# Tuning an antibody Fv against an ABM domain protein

The target is an ABM domain-containing protein from an Actinomycetes bacterium.

Target sequence: MILIAGSFPVDGTKREAIIEATSAVRVATLAEDGCFEYRFSFACDDDNTVLIFEEWRDQEALTAHFSTPHLAAFQGQMVQFLVGAPSIDRYEASSKGTLR

Starting Fv, with VH and VL each numbered sequentially: VH: EVQLQQSGPELVKPGASVKVSCKASGYTSTSNVIYWVKQSHGKSLEWIGYINTDTGFISYNQKFKGKATLTVDKSSSTAFMHLNSLTSEDSAVYYCARDPYTVTTVTSYWGQGTSVTVSS VL: DIVLTQSPASLAVSLGQRATISCKASQSEEGFFPPIMNWYQQKPGQPPKLLIYAASHRQSAIPARFSGSGSGTDFTLNIHPVQEEDAATYYCQQDNGLLSTFGGGTKLEIK

Predicted structure:
Amino acid sequence: MILIAGSFPVDGTKREAIIEATSAVRVATLAEDGCFEYRFSFACDDDNTVLIFEEWRDQEALTAHFSTPHLAAFQGQMVQFLVGAPSIDRYEASSKGTLR
Amino acid sequence: EVQLQQSGPELVKPGASVKVSCKASGYTSTSNVIYWVKQSHGKSLEWIGYINTDTGFISYNQKFKGKATLTVDKSSSTAFMHLNSLTSEDSAVYYCARDPYTVTTVTSYWGQGTSVTVSS
Amino acid sequence: DIVLTQSPASLAVSLGQRATISCKASQSEEGFFPPIMNWYQQKPGQPPKLLIYAASHRQSAIPARFSGSGSGTDFTLNIHPVQEEDAATYYCQQDNGLLSTFGGGTKLEIK
């Protein structure tokens, strides 16, 4: 299972536009085969930070995601809000279970 | 309708500097990112970098850091690329471009290109 | 940086036949946006024109004879049937939201 976690430094005054763009790409991405989670959040302590968390079945599913028109459109929209370079990391998880 | 108008051709000597302009006109646009591309005669396209004209964020191709400087004048809706310490290797056509995105589509608009010729 | 290798560097195709252009991407070291693969057409004396974005999606007003395919590191542009106005140089491009690179180009001639 592939996990993606990252942050985007943004102009937080664009909050409504950011929510619109992230909501649209989330709806489209959750319909993709092998997408288990695709969520954006604002950081609790920083209005200018957007976080992303994603769960993918495997690399094949994630690679197919890179060729979707909704990701391409979202990337172009999100770049317009950036005030700095994002930081996004990929993790390979051997298993997932409840914390307890 | 989006149009990008670039400044005219430049013939300059080695060691000089040049400032290429790119003016957006004929619209109110939601896209604030303008990127620049170099094309030497008979060669491939090289991406230089972009500037976000609203936030001021700039991303450069490492190869062009120190060579190119991107700026914008918001009052005239004009983006600029400054090239310094010119050599014959900087002789090229330089394009500005923008790619307005919708939720599901991508559109690409390019300036006409600016020829820069560096000769001794 | 992602290096894009196009092949062939040039090809000559008869009217009505199929032109196939390959683009192979190196692996990305940048952990930013995933790279989006695009295709451009450039005719002499003109700026590049976007044909295909996100590997396979035609830009508005691009004829159906242009098609793109591929994923991961291997991408293909097909032109079928080839017409006179398709004589041009074709470039693949990747864009990861911070950095972009172009392939070396493929010149298509009509024989």

None of these binders was made or tested; all structures and binding effects are computed predictions.

## 1. VL N96->D

The model said VL N96->D left the interface with the target intact. In CDR-L3, asparagine only grazed target Q75, and the similarly sized aspartate did the same. The added negative charge found no evident partner, and the starting design remained the running best.

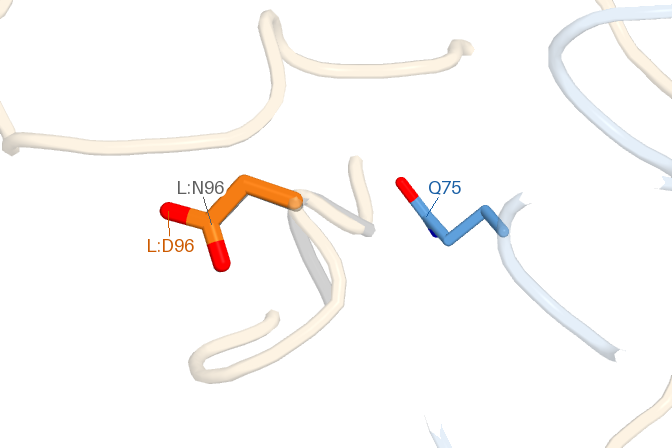
VL N96->D beside target Q75, with the old side chain gray, the new one orange and target residues blue. Throughout, dashed lines are the polar contacts of just the one model drawn; a bond that most other predictions lack is treated as absent in the text.

## 2. VL F32->H

VL F32->H was predicted to leave the binder holding the target more tightly. The CDR-L1 phenylalanine had rested on target P86, whereas histidine only brushed P86 and I88. Elsewhere, VH Y101 gained contact with target Q77 and Q80. A smaller, more polar ring may suit this spot where a target loop enters a strand, though its light contacts did not explain the gain. This variant became the running best.

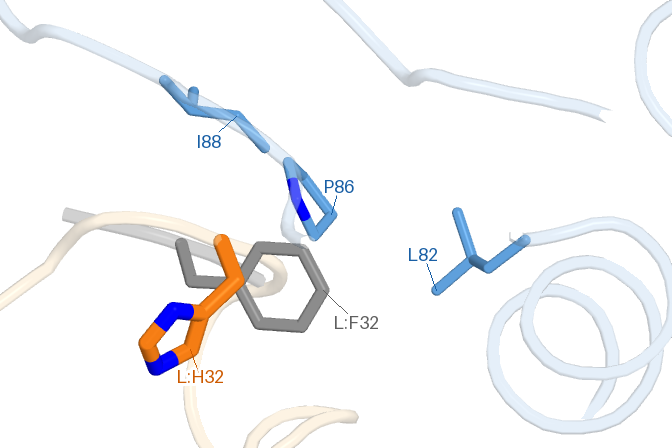
VL F32->H with target L82, P86 and I88.

## 3. VL G31->V

When VL G31->V was introduced into the running best, predicted binding held steady. This CDR-L1 glycine had skimmed target P86, S87 and I88; valine skimmed only P86 and I88, and VL F33 lost contact with target F74. There seemed to be room for a branched side chain but no pocket to reward it, and glycine stayed.

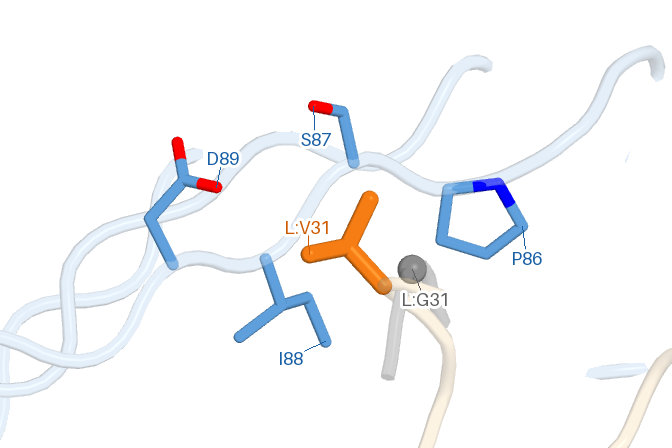
VL G31->V near target P86, S87, I88 and D89.

## 4. VL D95->T

With VL D95->T applied, computed binding stayed flat. The CDR-L3 aspartate had used its backbone to hydrogen-bond to target Q75, which threonine merely grazed. VH V106 also lost contact with target A72, while VH D54 no longer sat close to the like-charged target D11. Relief of that repulsion may have offset the losses. The swap was not kept.

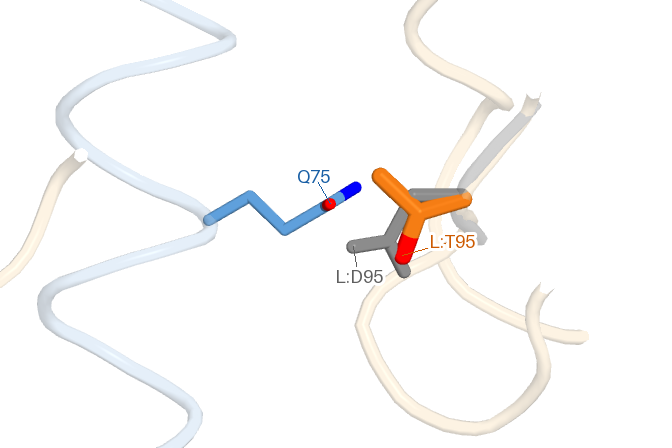
VL D95->T beside target Q75.

## 5. VH Y101->Q

Incorporating VH Y101->Q did not appreciably alter predicted affinity. The CDR-H3 tyrosine had lain against target G76, Q77 and Q80. Glutamine settled along the same helix, over A72, A73 and G76, and VH V106 lost its contact with A72. Small alanines and glycine make a shallow surface that apparently did not require an aromatic ring. The running best retained tyrosine.

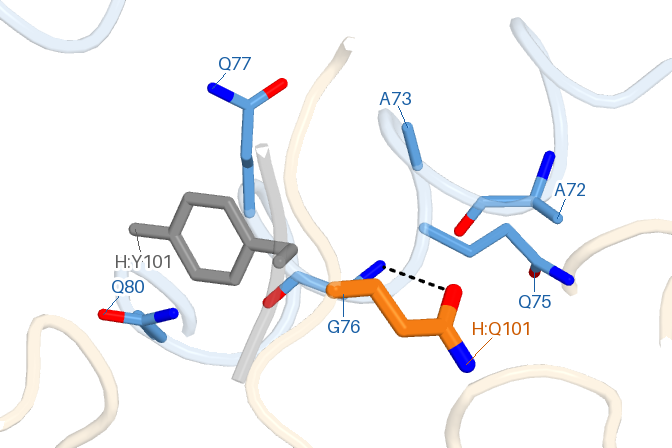
VH Y101->Q along target A72, A73, G76, Q77 and Q80.

## 6. VH Y50->L

According to the model, VH Y50->L left the interface about as strong as before. Tyrosine in CDR-H2 had only just reached target V79 and L82, and the shorter leucine made no lasting contact. VL F33 also lost target F74. With the tyrosine so loosely engaged, there was probably little to lose. The running best was unchanged.

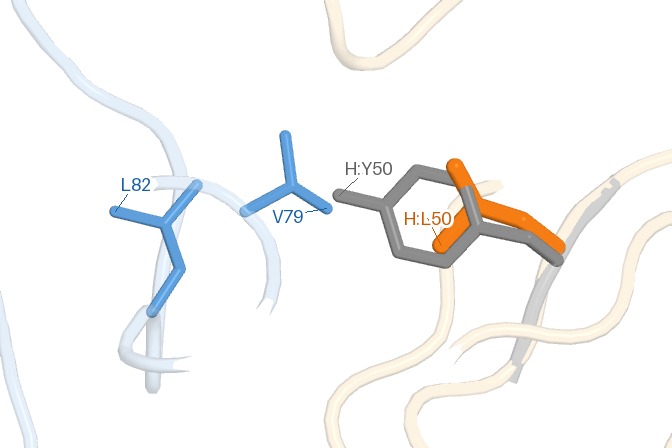
VH Y50->L near target V79 and L82.

## 7. VH F57->T

VH F57->T was expected to leave the binder gripping the target far less tightly. The CDR-H2 phenylalanine had covered target L82, V83 and G84, but threonine scarcely reached L82. VH N52 and T55 lost hydrogen bonds to the backbone of target V79 and L82, respectively, and VH V33 lost contact with V79.

New contacts from VH Y101 to target A73, and from VL H32 to target L82 and A85, did not compensate. The ring probably both covered a nonpolar loop and steadied its neighbours. The swap was dropped.

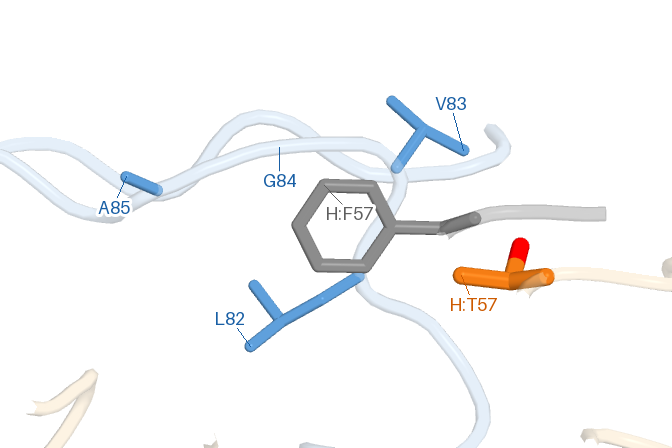
VH F57->T against target L82, V83, G84 and A85.

## 8. VL I36->Y

When VL I36->Y entered the running best, modelled binding declined sharply. The CDR-L1 isoleucine had nestled against target L71 and A72; tyrosine gave up L71 and lay on A72 and Q75. VH Y101 lost target Q77, and VL F33 lost target F74. A long, flat ring likely fitted this helix face less well than a compact aliphatic group, so isoleucine stayed.

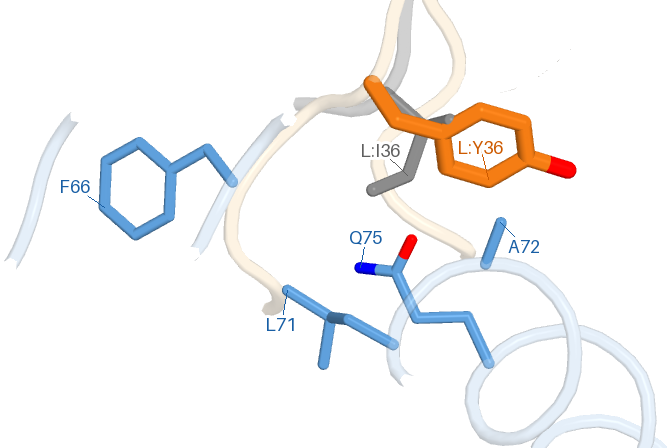
VL I36->Y with target F66, L71, A72 and Q75.

## 9. VL N96->D

With VL N96->D applied to the binder now carrying VL H32, predicted binding went up. Both asparagine and aspartate again only brushed target Q75. The differences lay elsewhere: VL F33 gained target L82 and I88 while losing F74, and VH V106 lost target A72.

The same swap had been neutral in the starting design, so any benefit may have been indirect and dependent on H32, although variation between predictions could also have contributed. This variant became the running best.

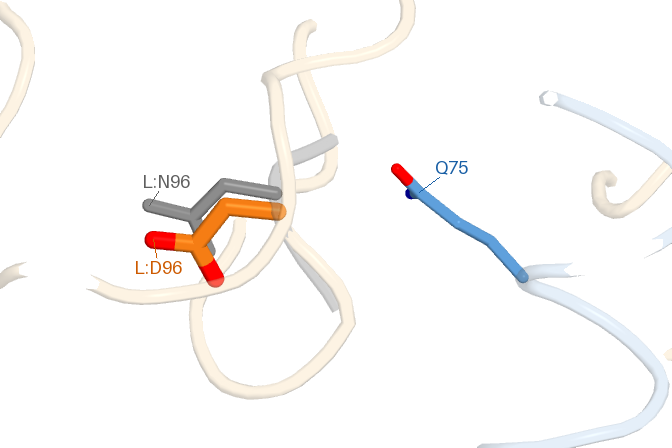
VL N96->D next to target Q75.

## 10. VH N52->Q

Incorporating VH N52->Q reduced predicted affinity. The CDR-H2 asparagine had hydrogen-bonded to the backbone of target Q80. Glutamine instead bonded to the backbone of V79 and L82 while leaning on Q80. VH T55 lost target V83, VL F33 traded target L82 for F74, and VH D54 moved away from target D11. The extra methylene may have disturbed the surrounding fit more than the new bonds repaid. Asparagine was retained.

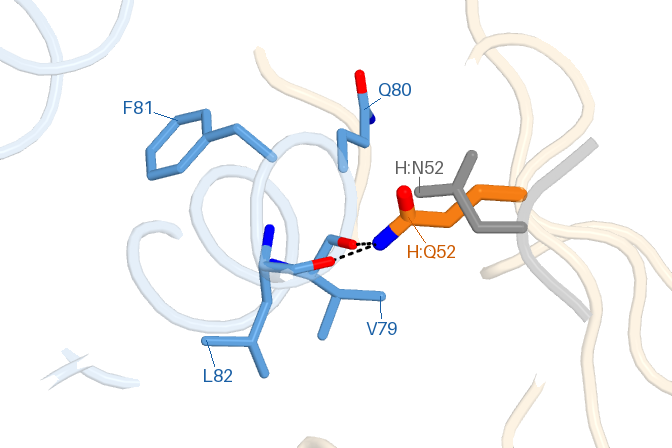
VH N52->Q among target V79, Q80, F81 and L82.

## 11. VH V33->Q

The model said VH V33->Q greatly weakened the interface. The CDR-H1 valine had sat against target V79, and glutamine kept that contact while adding a hydrogen bond to its backbone. However, VL F33 shifted onto target V79 and away from L82 and I88. Burying a longer, polar side chain against a nonpolar residue plausibly cost more than the bond returned, and the swap was discarded.

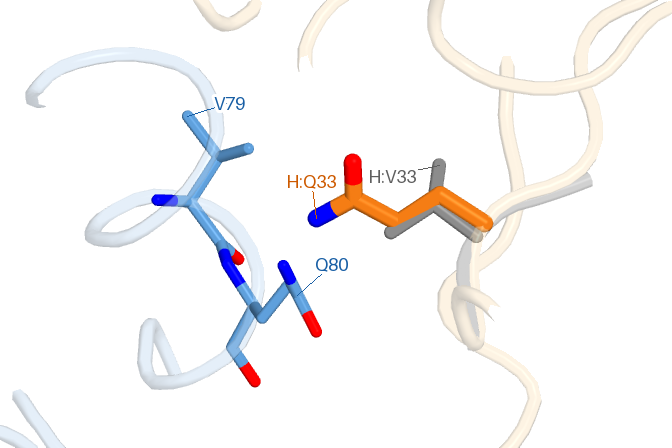
VH V33->Q beside target V79 and Q80.

## 12. VH F57->D

VH F57->D probably left the binder holding the target much less tightly, by the model's estimate. Phenylalanine had spread over target L82, V83 and G84. With aspartate, the complex could not be placed reliably, so no new contacts could be described. Like threonine, aspartate lacks a broad nonpolar face, and it would also bring a charge to that greasy loop. The running best kept phenylalanine.

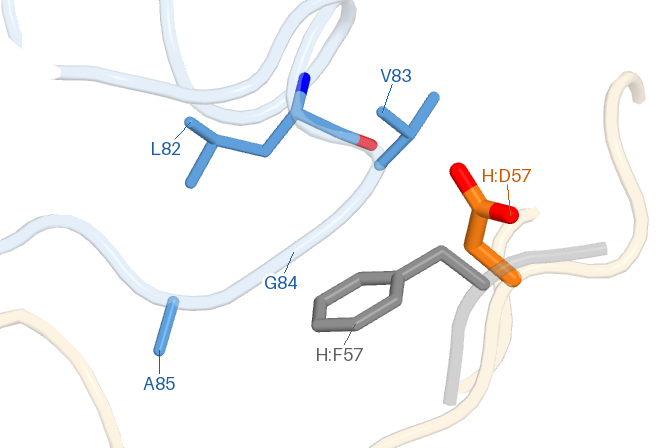
VH F57->D, with the variant laid onto the earlier design's pose, near target L82, V83, G84 and A85.

## 13. VH Y50->L

When VH Y50->L was introduced into the current running best, computed binding declined. Here the tyrosine pressed against target V79, while leucine again found no stable contact. VL F33 exchanged target I88 for V79, and VH V106 gained target A72. The swap had been harmless when tyrosine only skimmed the target, which suggested that its reach mattered once it was properly engaged. Tyrosine stayed.

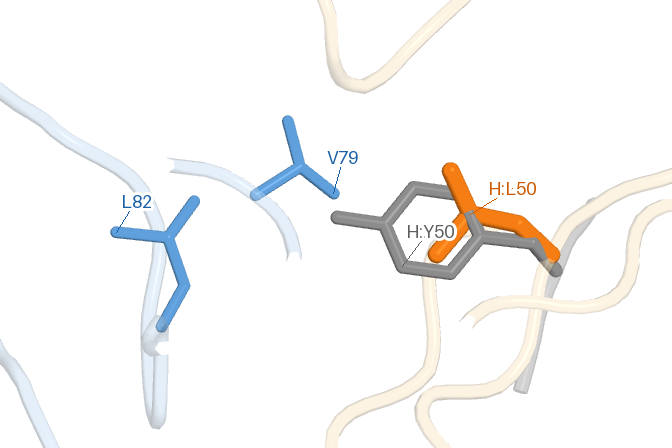
VH Y50->L facing target V79 and L82.

## 14. VL D96->E

With VL D96->E applied, predicted binding rose. Glutamate kept the charge and added length, yet like aspartate it only grazed target Q75. Elsewhere, VH Y50 gained a hydrogen bond to the backbone of target V79, VH V33 met target Q80, and VH V103 reached target A24.

Hydrogen bonds from the backbones of VH N32 and VL G31 to target Q80 and I88, respectively, disappeared, as did the contact of VL F33 with target F8. The residue's own contact did not explain the gain, which may have come from a resettling of the interface. This variant became the running best.

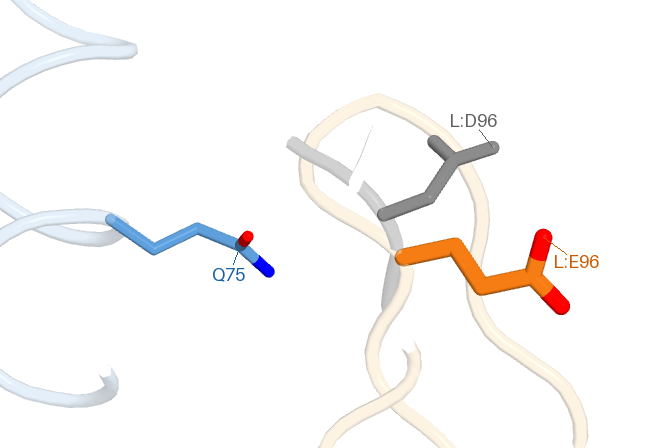
VL D96->E beside target Q75.

## 15. VH F57->T

Incorporating VH F57->T into this running best lowered predicted affinity. Phenylalanine had lain over target V83 and G84. Threonine gave up those contacts but hydrogen-bonded to the backbone of target L82, against which VH T55 now also rested. That may have made the loss milder than before, but polar bonding still seemed a poor replacement for the ring. The swap was not carried forward.

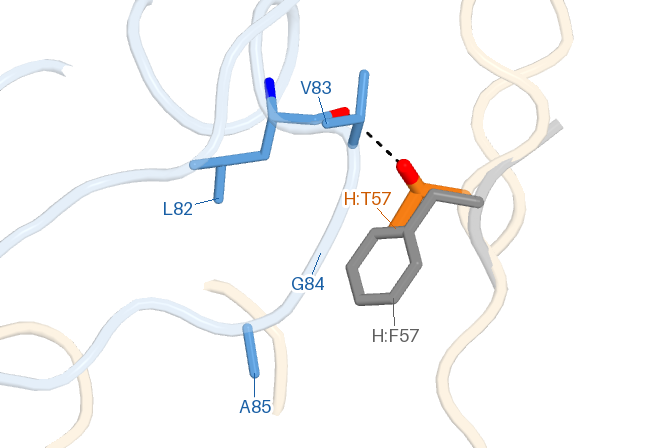
VH F57->T with target L82, V83, G84 and A85.

## 16. VH V103->T

The model said VH V103->T left the interface essentially as strong. Valine and threonine have similar shapes, and both touched target A24 from CDR-H3. VL H32 moved its hydrogen bond from the backbone of target I88 to that of P86 and lost S87. VL F33 gained target F8 and M78, while VH Y50 lost its bond to target V79. These exchanges apparently balanced, and valine remained.

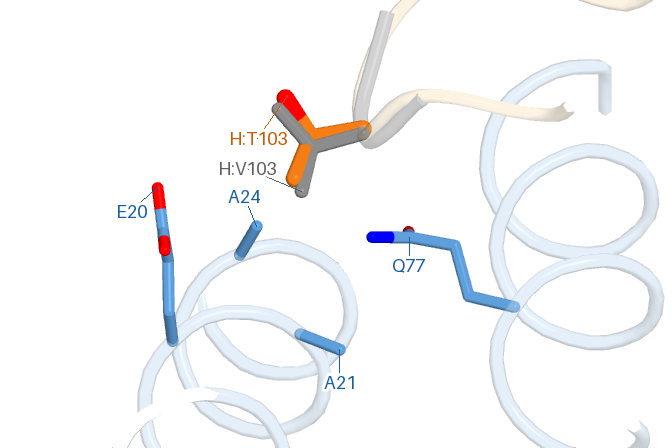
VH V103->T near target E20, A21, A24 and Q77.

## The resulting design

The best design overall carried VL F32->H/N96->E, with glutamate reached by way of aspartate. It was predicted to bind far better than the start, with a confidently modelled interface in which VL H32 lay along target P86, S87 and I88 and hydrogen-bonded to the I88 backbone.

Final sequence: VH: EVQLQQSGPELVKPGASVKVSCKASGYTSTSNVIYWVKQSHGKSLEWIGYINTDTGFISYNQKFKGKATLTVDKSSSTAFMHLNSLTSEDSAVYYCARDPYTVTTVTSYWGQGTSVTVSS VL: DIVLTQSPASLAVSLGQRATISCKASQSEEGHFPPIMNWYQQKPGQPPKLLIYAASHRQSAIPARFSGSGSGTDFTLNIHPVQEEDAATYYCQQDEGLLSTFGGGTKLEIK

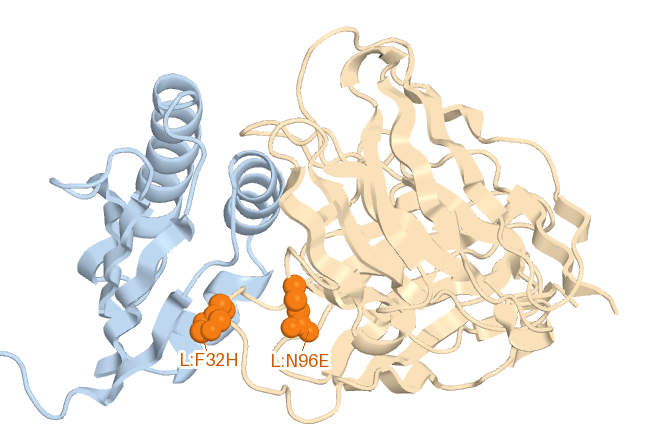
The whole final complex, with the target pale blue, the binder pale orange and the side chains that differ from the start as orange spheres.

## What this target wants from a binder

The predictions favored close nonpolar cover of the target's helical surface and the loop after it. That meant a broad ring at VH F57 over target V83 and G84, a small nonpolar VH V33 against target V79 and Q80, and an aliphatic VL I36 against target L71 and A72. They also favored the reach of VH Y50 and the short amide of VH N52, which bonded to the backbone of target V79 and Q80, respectively.

The predicted gains came from histidine at VL 32 and, with it in place, an acid at VL 96, preferably glutamate. The swaps tried at VL 31, VL 95, VH 101 and VH 103 made little difference.

The predictions argued against small polar or charged residues at VH 57, tyrosine at VL 36, leucine in place of an engaged VH Y50, and glutamine at VH 33 or 52, where extra hydrogen bonds did not bring stronger modelled binding.